Side-chain substitutions in a nanobody directed at a MoaF-related protein

The target is a MoaF-related domain-containing protein from Enterobacterales, possibly a single domain of it: MHSNIYPFVYKAYVFDYDGFVARVTFISETEINFEVLFGPAKGSVGNATYSTQQVSETQYLITWQEEDGGTVVHLDDFVKGQSYSHYTNARHEFFVMNGSICEVIA

The binder is a nanobody (VHH) with this starting sequence: QVQLQESGGGLVQPGGSLRLSCTASESISSLKVMGWYRQISGKERELVARIYIAVDEPDYSDSVKGRFTITRDNTKNTVYLQMNSLKRGDTAVYYCNAQVFRDGGLVSIWGQGTQVTVSS

Co-folded model of the target and the binder:
Amino acid sequence: MHSNIYPFVYKAYVFDYDGFVARVTFISETEINFEVLFGPAKGSVGNATYSTQQVSETQYLITWQEEDGGTVVHLDDFVKGQSYSHYTNARHEFFVMNGSICEVIA
Amino acid sequence: QVQLQESGGGLVQPGGSLRLSCTASESISSLKVMGWYRQISGKERELVARIYIAVDEPDYSDSVKGRFTITRDNTKNTVYLQMNSLKRGDTAVYYCNAQVFRDGGLVSIWGQGTQVTVSS
Repeated sequence: MHSNIYPFVYKAYVFDYDGFVARVTFISETEINFEVLFGPAKGSVGNATYSTQQVSETQYLITWQEEDGGTVVHLDDFVKGQSYSHYTNARHEFFVMNGSICEVIA
Repeated sequence: QVQLQESGGGLVQPGGSLRLSCTASESISSLKVMGWYRQISGKERELVARIYIAVDEPDYSDSVKGRFTITRDNTKNTVYLQMNSLKRGDTAVYYCNAQVFRDGGLVSIWGQGTQVTVSS
């Protein structure tokens, strides 16, 4: 039986939510690195264990929890370049965002 | 609709330099990505360089790293590609590309292309 690798694994992407921009690198099937490039917490970096559920041909529910207890839920379409992000930070502030996904070349 | 106009192509000797320009008909601050692709004769169009507009961060293909530099000037709605140390293999039609987020997705907009020929 062959292992299936999701198309975003081993790649990096810029997620741009108009005022909050982050680069997410899918280091493996379970590990990400993120870096906030613009917006609140610019310059923040971290690693997390993520989980994935494919919910359609092109859409993925991708979730992780940060060390401080913040929770991140994405609905991502890497073909259309569209992302929805629901984020609750450690202070229980809740953000509902949508925006674009662009693959990093190198 | 956003329109893109390229300029700066031409004939240059190996080792020479050219600077390409791409001017958008609207403010580039409303775009997500701007950059350059090229089509070498007989091959598919390939990415050369692009810049993520919101964060002013460039990204380059391996074949041009260290030789090409992408920059932007928001006041002129223009993105530049400085092409140094040109090689015969850089001969191609260079297309400006922009991506705008519209109707829940990224949509590409293309210029008409400018020829770069590296020949002695």

The site lies mostly on target strands, where V14, V21, L37 and C102 offer nonpolar surface and D16 and R23 offer charge. It also includes target K80 to Q82 and G99 to A106. All structures and binding effects here are model predictions, and experiments might show otherwise. Numbering runs sequentially along each chain, without an antibody scheme. Each candidate carries substitutions in the reference, the best binder so far, which is initially the starting design.

1. Y52->F, in CDR2, is predicted to be strongly favorable to binding. The tyrosine packs against target V14 and C102 and hydrogen-bonds to the backbone of target E103. Phenylalanine gives up that bond, keeps the packing and adds target V104, which binder D59 now also meets. This nonpolar patch appears to suit a ring without a hydroxyl. The candidate becomes the reference.

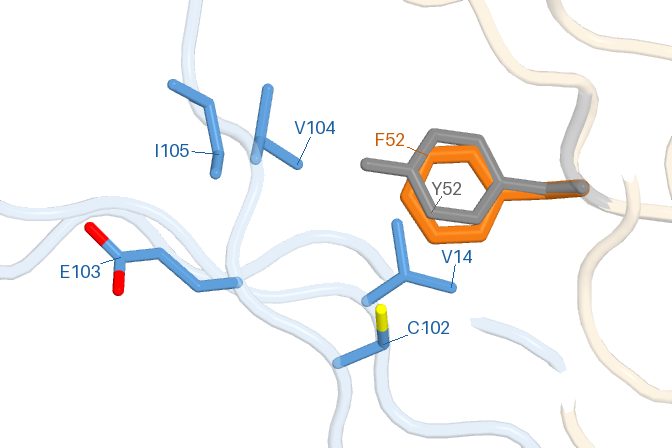
Y52->F beside target V14, C102, E103 and V104, with the old side chain gray, the new one orange and target residues blue. Only one of the repeated predictions is pictured each time, with dashes for its possible hydrogen bonds; the text counts only contacts that most of the models share.

2. For V55->N, also in CDR2, the computed verdict is severe destabilization of binding. Valine rests against target V21 and L37, whereas the asparagine variant cannot be placed with confidence. These hydrocarbon side chains probably offer an amide nothing in return for the water it must shed. Valine stays.

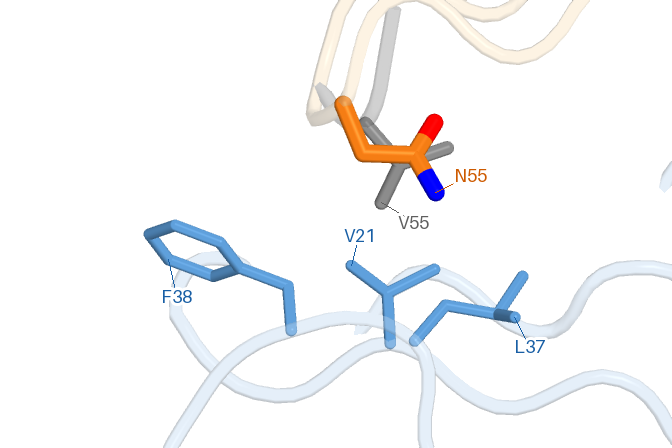
V55->N, laid onto the reference pose, with target V21, L37 and F38.

3. If F52->E and the CDR3 substitution G104->P are introduced together, binding is expected to weaken sharply. Binder F52 covers target V14, C102 and V104, while binder G104 only grazes target K80 and Q82. No reliable pose emerges for the variant. A charge on the nonpolar patch and a stiffened loop could each contribute, and both are discarded.

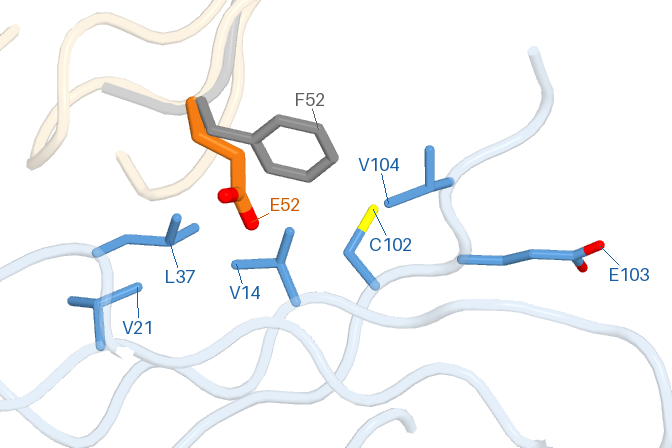
F52->E, laid onto the reference pose, with target V14, C102 and V104.

4. On this prediction, F101->Y in CDR3 would leave binding about the same. Both rings lie against target Q82, G99 and S100, and tyrosine adds hydrogen bonds to target Q82, N98 and the G99 backbone. These may merely replace bonds to water. The reference is unchanged.

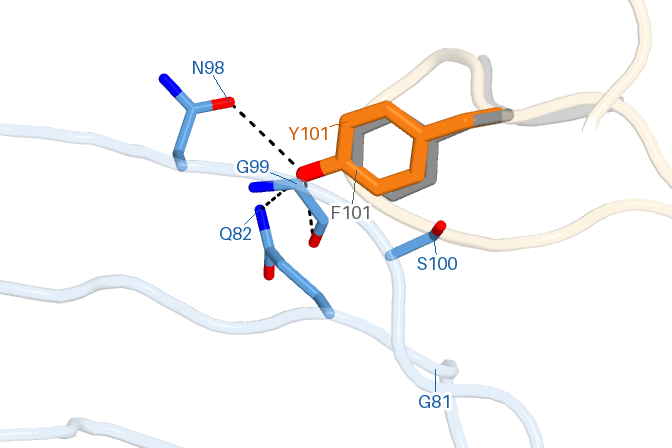
F101->Y with target Q82, N98, G99 and S100.

5. G105->R, in CDR3, seems inconsequential for modelled binding. Glycine scarcely reaches target K80, whereas arginine packs against it. Any benefit may be offset by bringing like charges together, and glycine is retained.

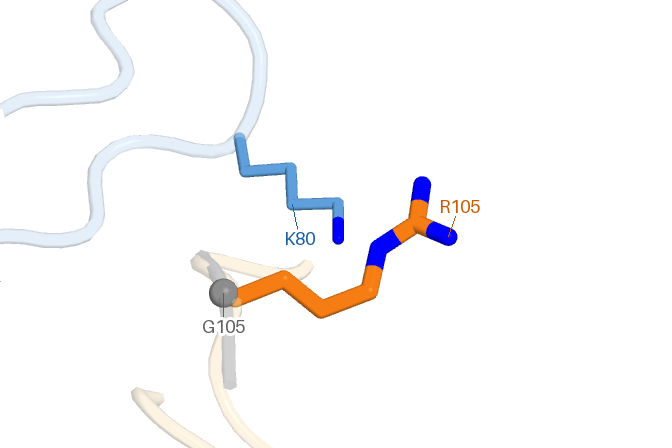
G105->R with target K80.

6. For F52->L, the computed verdict is weaker binding. Leucine keeps target V14 but loses C102 and V104. Binder K32 also stops packing on target D16, and binder D59 loses target V104 and its bond to the target A106 backbone. Nonpolar character alone seems insufficient without the breadth of a ring, so phenylalanine stays.

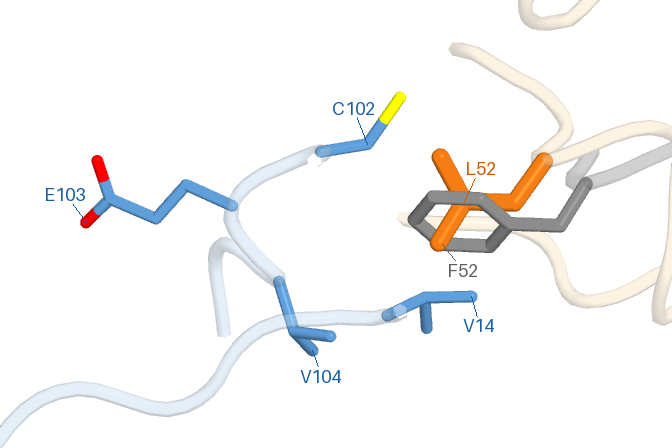
F52->L with target V14, C102 and V104.

7. If F101->V is introduced, binding is expected to fall steeply. The ring's contacts with target Q82, G99 and S100 dwindle to a faint touch on S100. Valine, which is short and branches close to the backbone, probably cannot reach this surface. It is not adopted.

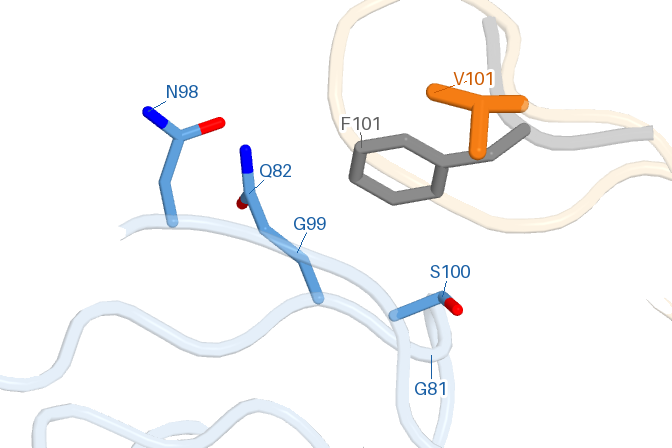
F101->V with target Q82, G99 and S100.

8. On this prediction, L106->Q in CDR3 would make binding much weaker. Both residues form a backbone-to-backbone hydrogen bond with target K80 and pack on target S100. Glutamine gains target G81 and a bond to the target I101 backbone but loses target C102, while binder D59 loses target V104. The polar bond apparently cannot replace nonpolar packing, and leucine remains.

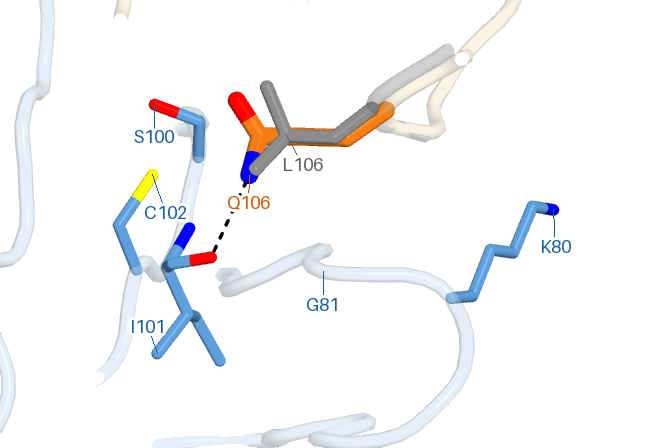
L106->Q with target K80, G81, S100, I101 and C102.

9. G104->A appears to have no appreciable effect on predicted binding. Like glycine, alanine only brushes target K80 and Q82, so the methyl group seems to fit without contributing. The reference stands.

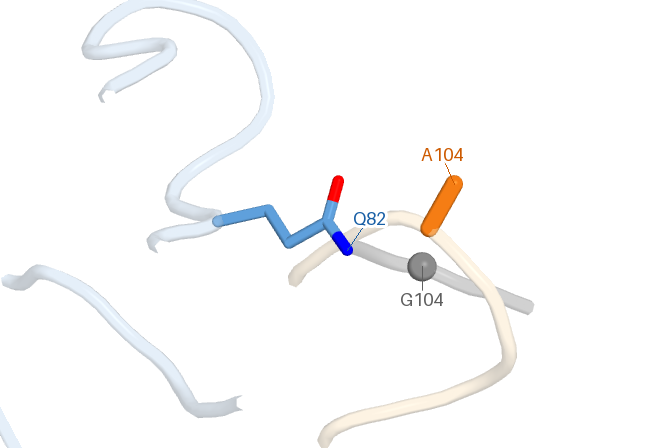
G104->A with target Q82.

10. For D59->S in CDR2 together with F101->L, the computed verdict is stronger binding. Serine keeps the aspartate's bond to the target I105 backbone, drops the one to target A106, and packs on target I105 in place of V104. Leucine holds target G99 and S100 but releases Q82. Binder D103 now bonds to target Q82 through its backbone, binder K32 meets target S100, and binder L106 meets target G81. Removing a charge beside nonpolar residues may help, as may the resettled CDR3, but neither substitution is tested alone. Both enter the reference.

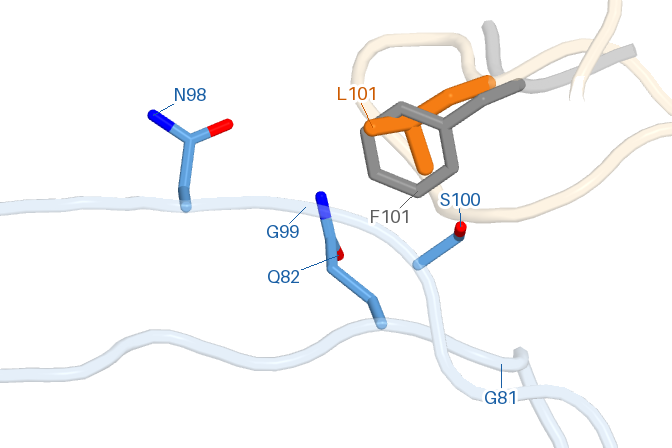
F101->L with target Q82, G99 and S100.

11. If E57->L is introduced into CDR2, binding is expected to improve. Glutamate forms a salt bridge with target R23, whereas leucine makes only glancing contact with target V14, R23 and L37. These contacts do not readily explain the gain, though holding a carboxylate beside nonpolar surface may cost more than the bridge repays. This candidate becomes the reference.

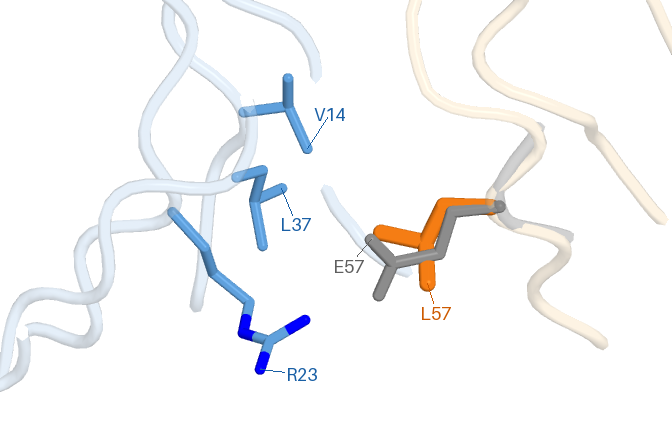
E57->L with target V14, R23 and L37.

12. On this prediction, G105->D would make binding far weaker. Aspartate packs on target K80, which glycine hardly reaches, but forms no salt bridge. Binder G104 gains a backbone bond to target Q82, while binder R50 loses target C102. The contacts leave so large a loss unexplained, and glycine is kept.

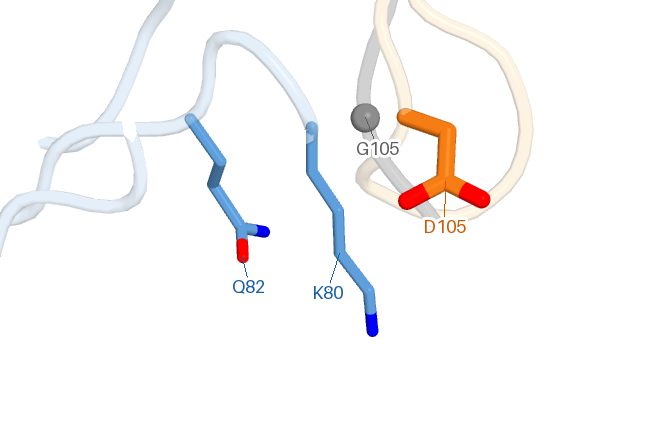
G105->D with target K80 and Q82.

13. G104->N seems neutral for modelled binding. Asparagine turns glycine's marginal contact with target K80 into a hydrogen bond, but such a bond to a flexible lysine is probably worth little. It is not carried forward.

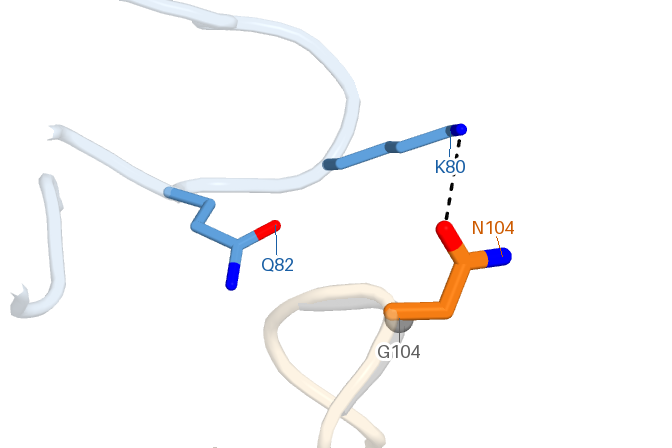
G104->N with target K80 and Q82.

14. For L57->F with G104->P, the computed verdict is weaker binding. Phenylalanine packs on target V14, R23 and V104, and proline on target K80, where the previous residues sit only loosely. Added contact thus brings no benefit. Crowding by the ring or backbone restriction by proline could be responsible, and neither substitution is kept.

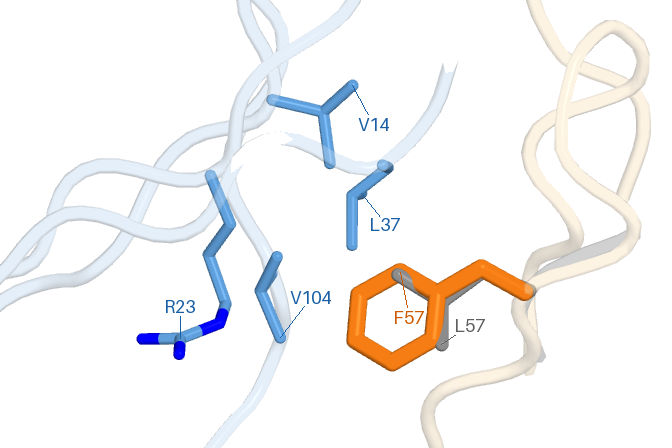
L57->F with target V14, R23, L37 and V104.

15. If L101->Y is introduced, binding is expected to stay about the same. Tyrosine shares leucine's packing on target G99 and S100, adds Q82, and bonds to target N98 and the G99 backbone, while binder K32 loses target S100. As in candidate 4, sufficient reach seems to matter more than extra hydrogen bonds. Leucine remains.

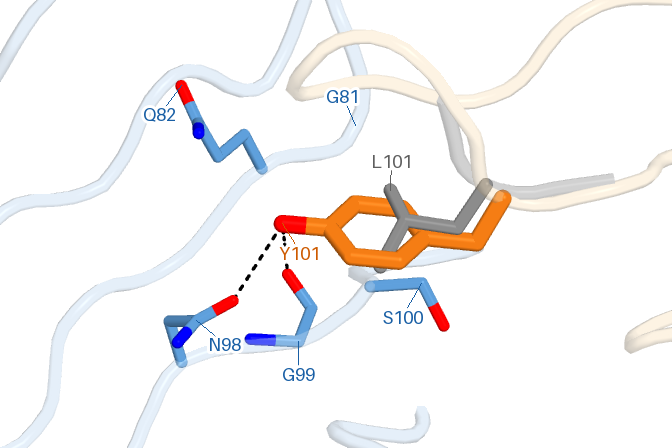
L101->Y with target Q82, N98, G99 and S100.

16. On this prediction, K32->R in CDR1 combined with L106->I would make binding weaker. Arginine preserves lysine's salt bridges with target D16 and D18 and adds bonds to target S100 and the D16 backbone. Isoleucine preserves leucine's contacts and adds target C102, which binder R50 loses. The richer contacts do not account for the decline, which cannot be assigned to either substitution. Both are set aside.

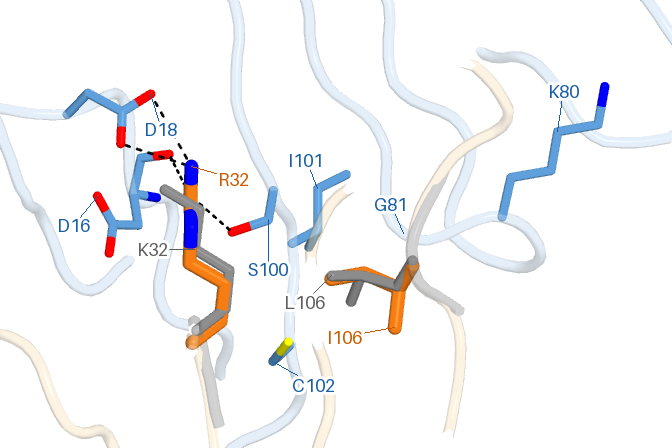
K32->R and L106->I with target D16, D18, K80, S100 and C102.

17. V55->L is predicted to be highly unfavorable to binding. Leucine meets target V21 and L37 just as valine does, but binder R50 loses target C102. The longer side chain may displace CDR2, which together with candidate 2 suggests that both size and nonpolar character matter here. Valine is retained.

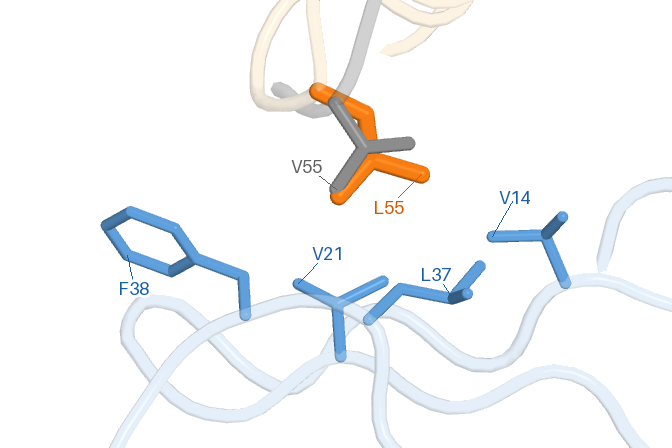
V55->L with target V21, L37 and F38.

18. For R50->Y with L57->N, both in CDR2, the computed verdict is a major loss of binding. Arginine packs on target C102 and bonds to the target E103 backbone, while leucine skims target V14, R23 and L37. The variant's placement is too uncertain to show new contacts. Losing the arginine's hold or putting an amide beside nonpolar surface could each matter, and the reference stands.

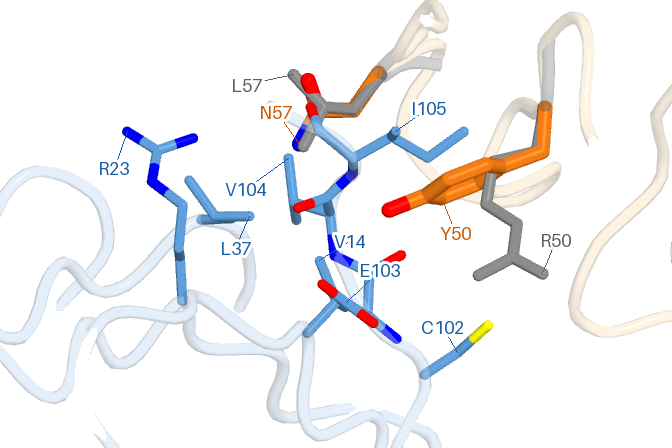
R50->Y and L57->N, laid onto the reference pose, with target V14, R23, L37, C102 and E103.

19. If G105->N is introduced, binding is expected to weaken greatly. Asparagine packs on target K80, which glycine only grazes, and binder L106 gains target C102, so the contacts give no clear cause. Since aspartate fares similarly and arginine is tolerated, a short side chain with its polar group near the backbone may disturb this loop. Glycine stays.

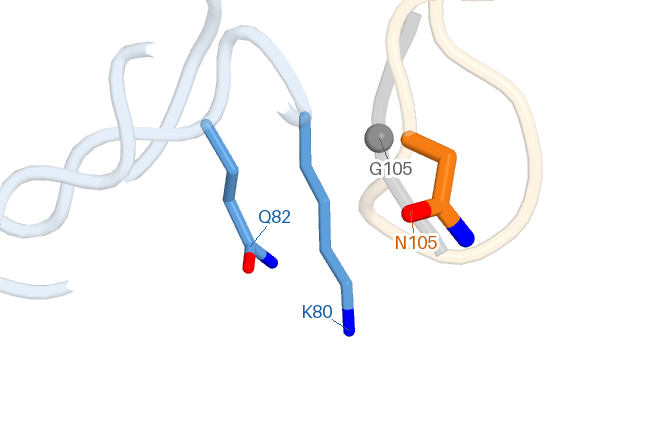
G105->N with target K80 and Q82.

The best design overall is candidate 11, which carries Y52->F, E57->L, D59->S and F101->L. It has a confidently modelled interface and is predicted to bind far better than the starting design: QVQLQESGGGLVQPGGSLRLSCTASESISSLKVMGWYRQISGKERELVARIFIAVDLPSYSDSVKGRFTITRDNTKNTVYLQMNSLKRGDTAVYYCNAQVLRDGGLVSIWGQGTQVTVSS

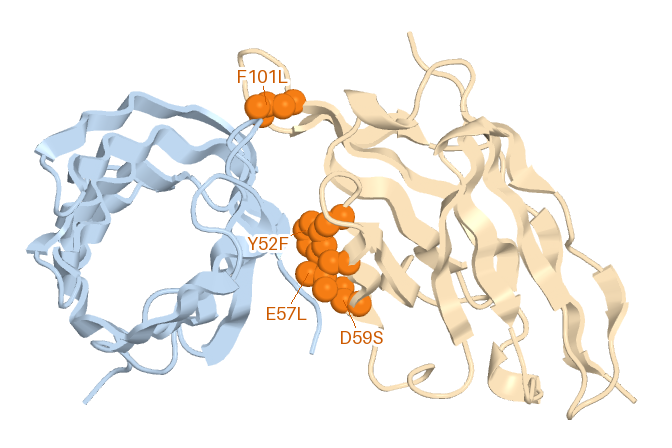
The final complex, with the target pale blue, the binder pale orange and side chains that differ from the start as orange spheres.

Against this target, the predictions favor closely fitted nonpolar side chains: phenylalanine at binder position 52 over target V14, C102 and V104, valine at 55 against target V21 and L37, and leucine at 106 beside target S100. Binder position 101 needs the reach of leucine or an aromatic ring, and 57 prefers leucine to a salt-bridging glutamate. The favored design also keeps binder K32 paired with target D16 and D18, and binder R50, S59 and L106 bonded to the target backbone at E103, I105 and K80, respectively. Binder position 104 tolerates alanine or asparagine, and 105 arginine, without predicted gain.

The substitutions to avoid in the binder are tyrosine or leucine at 52, asparagine or leucine at 55, valine at 101, aspartate or asparagine at 105, and glutamine at 106. Glutamate at 52, proline at 104 and the other partners in unfavorable pairs remain suspect but are untested alone. Added hydrogen bonds are not in themselves enough to improve predicted binding.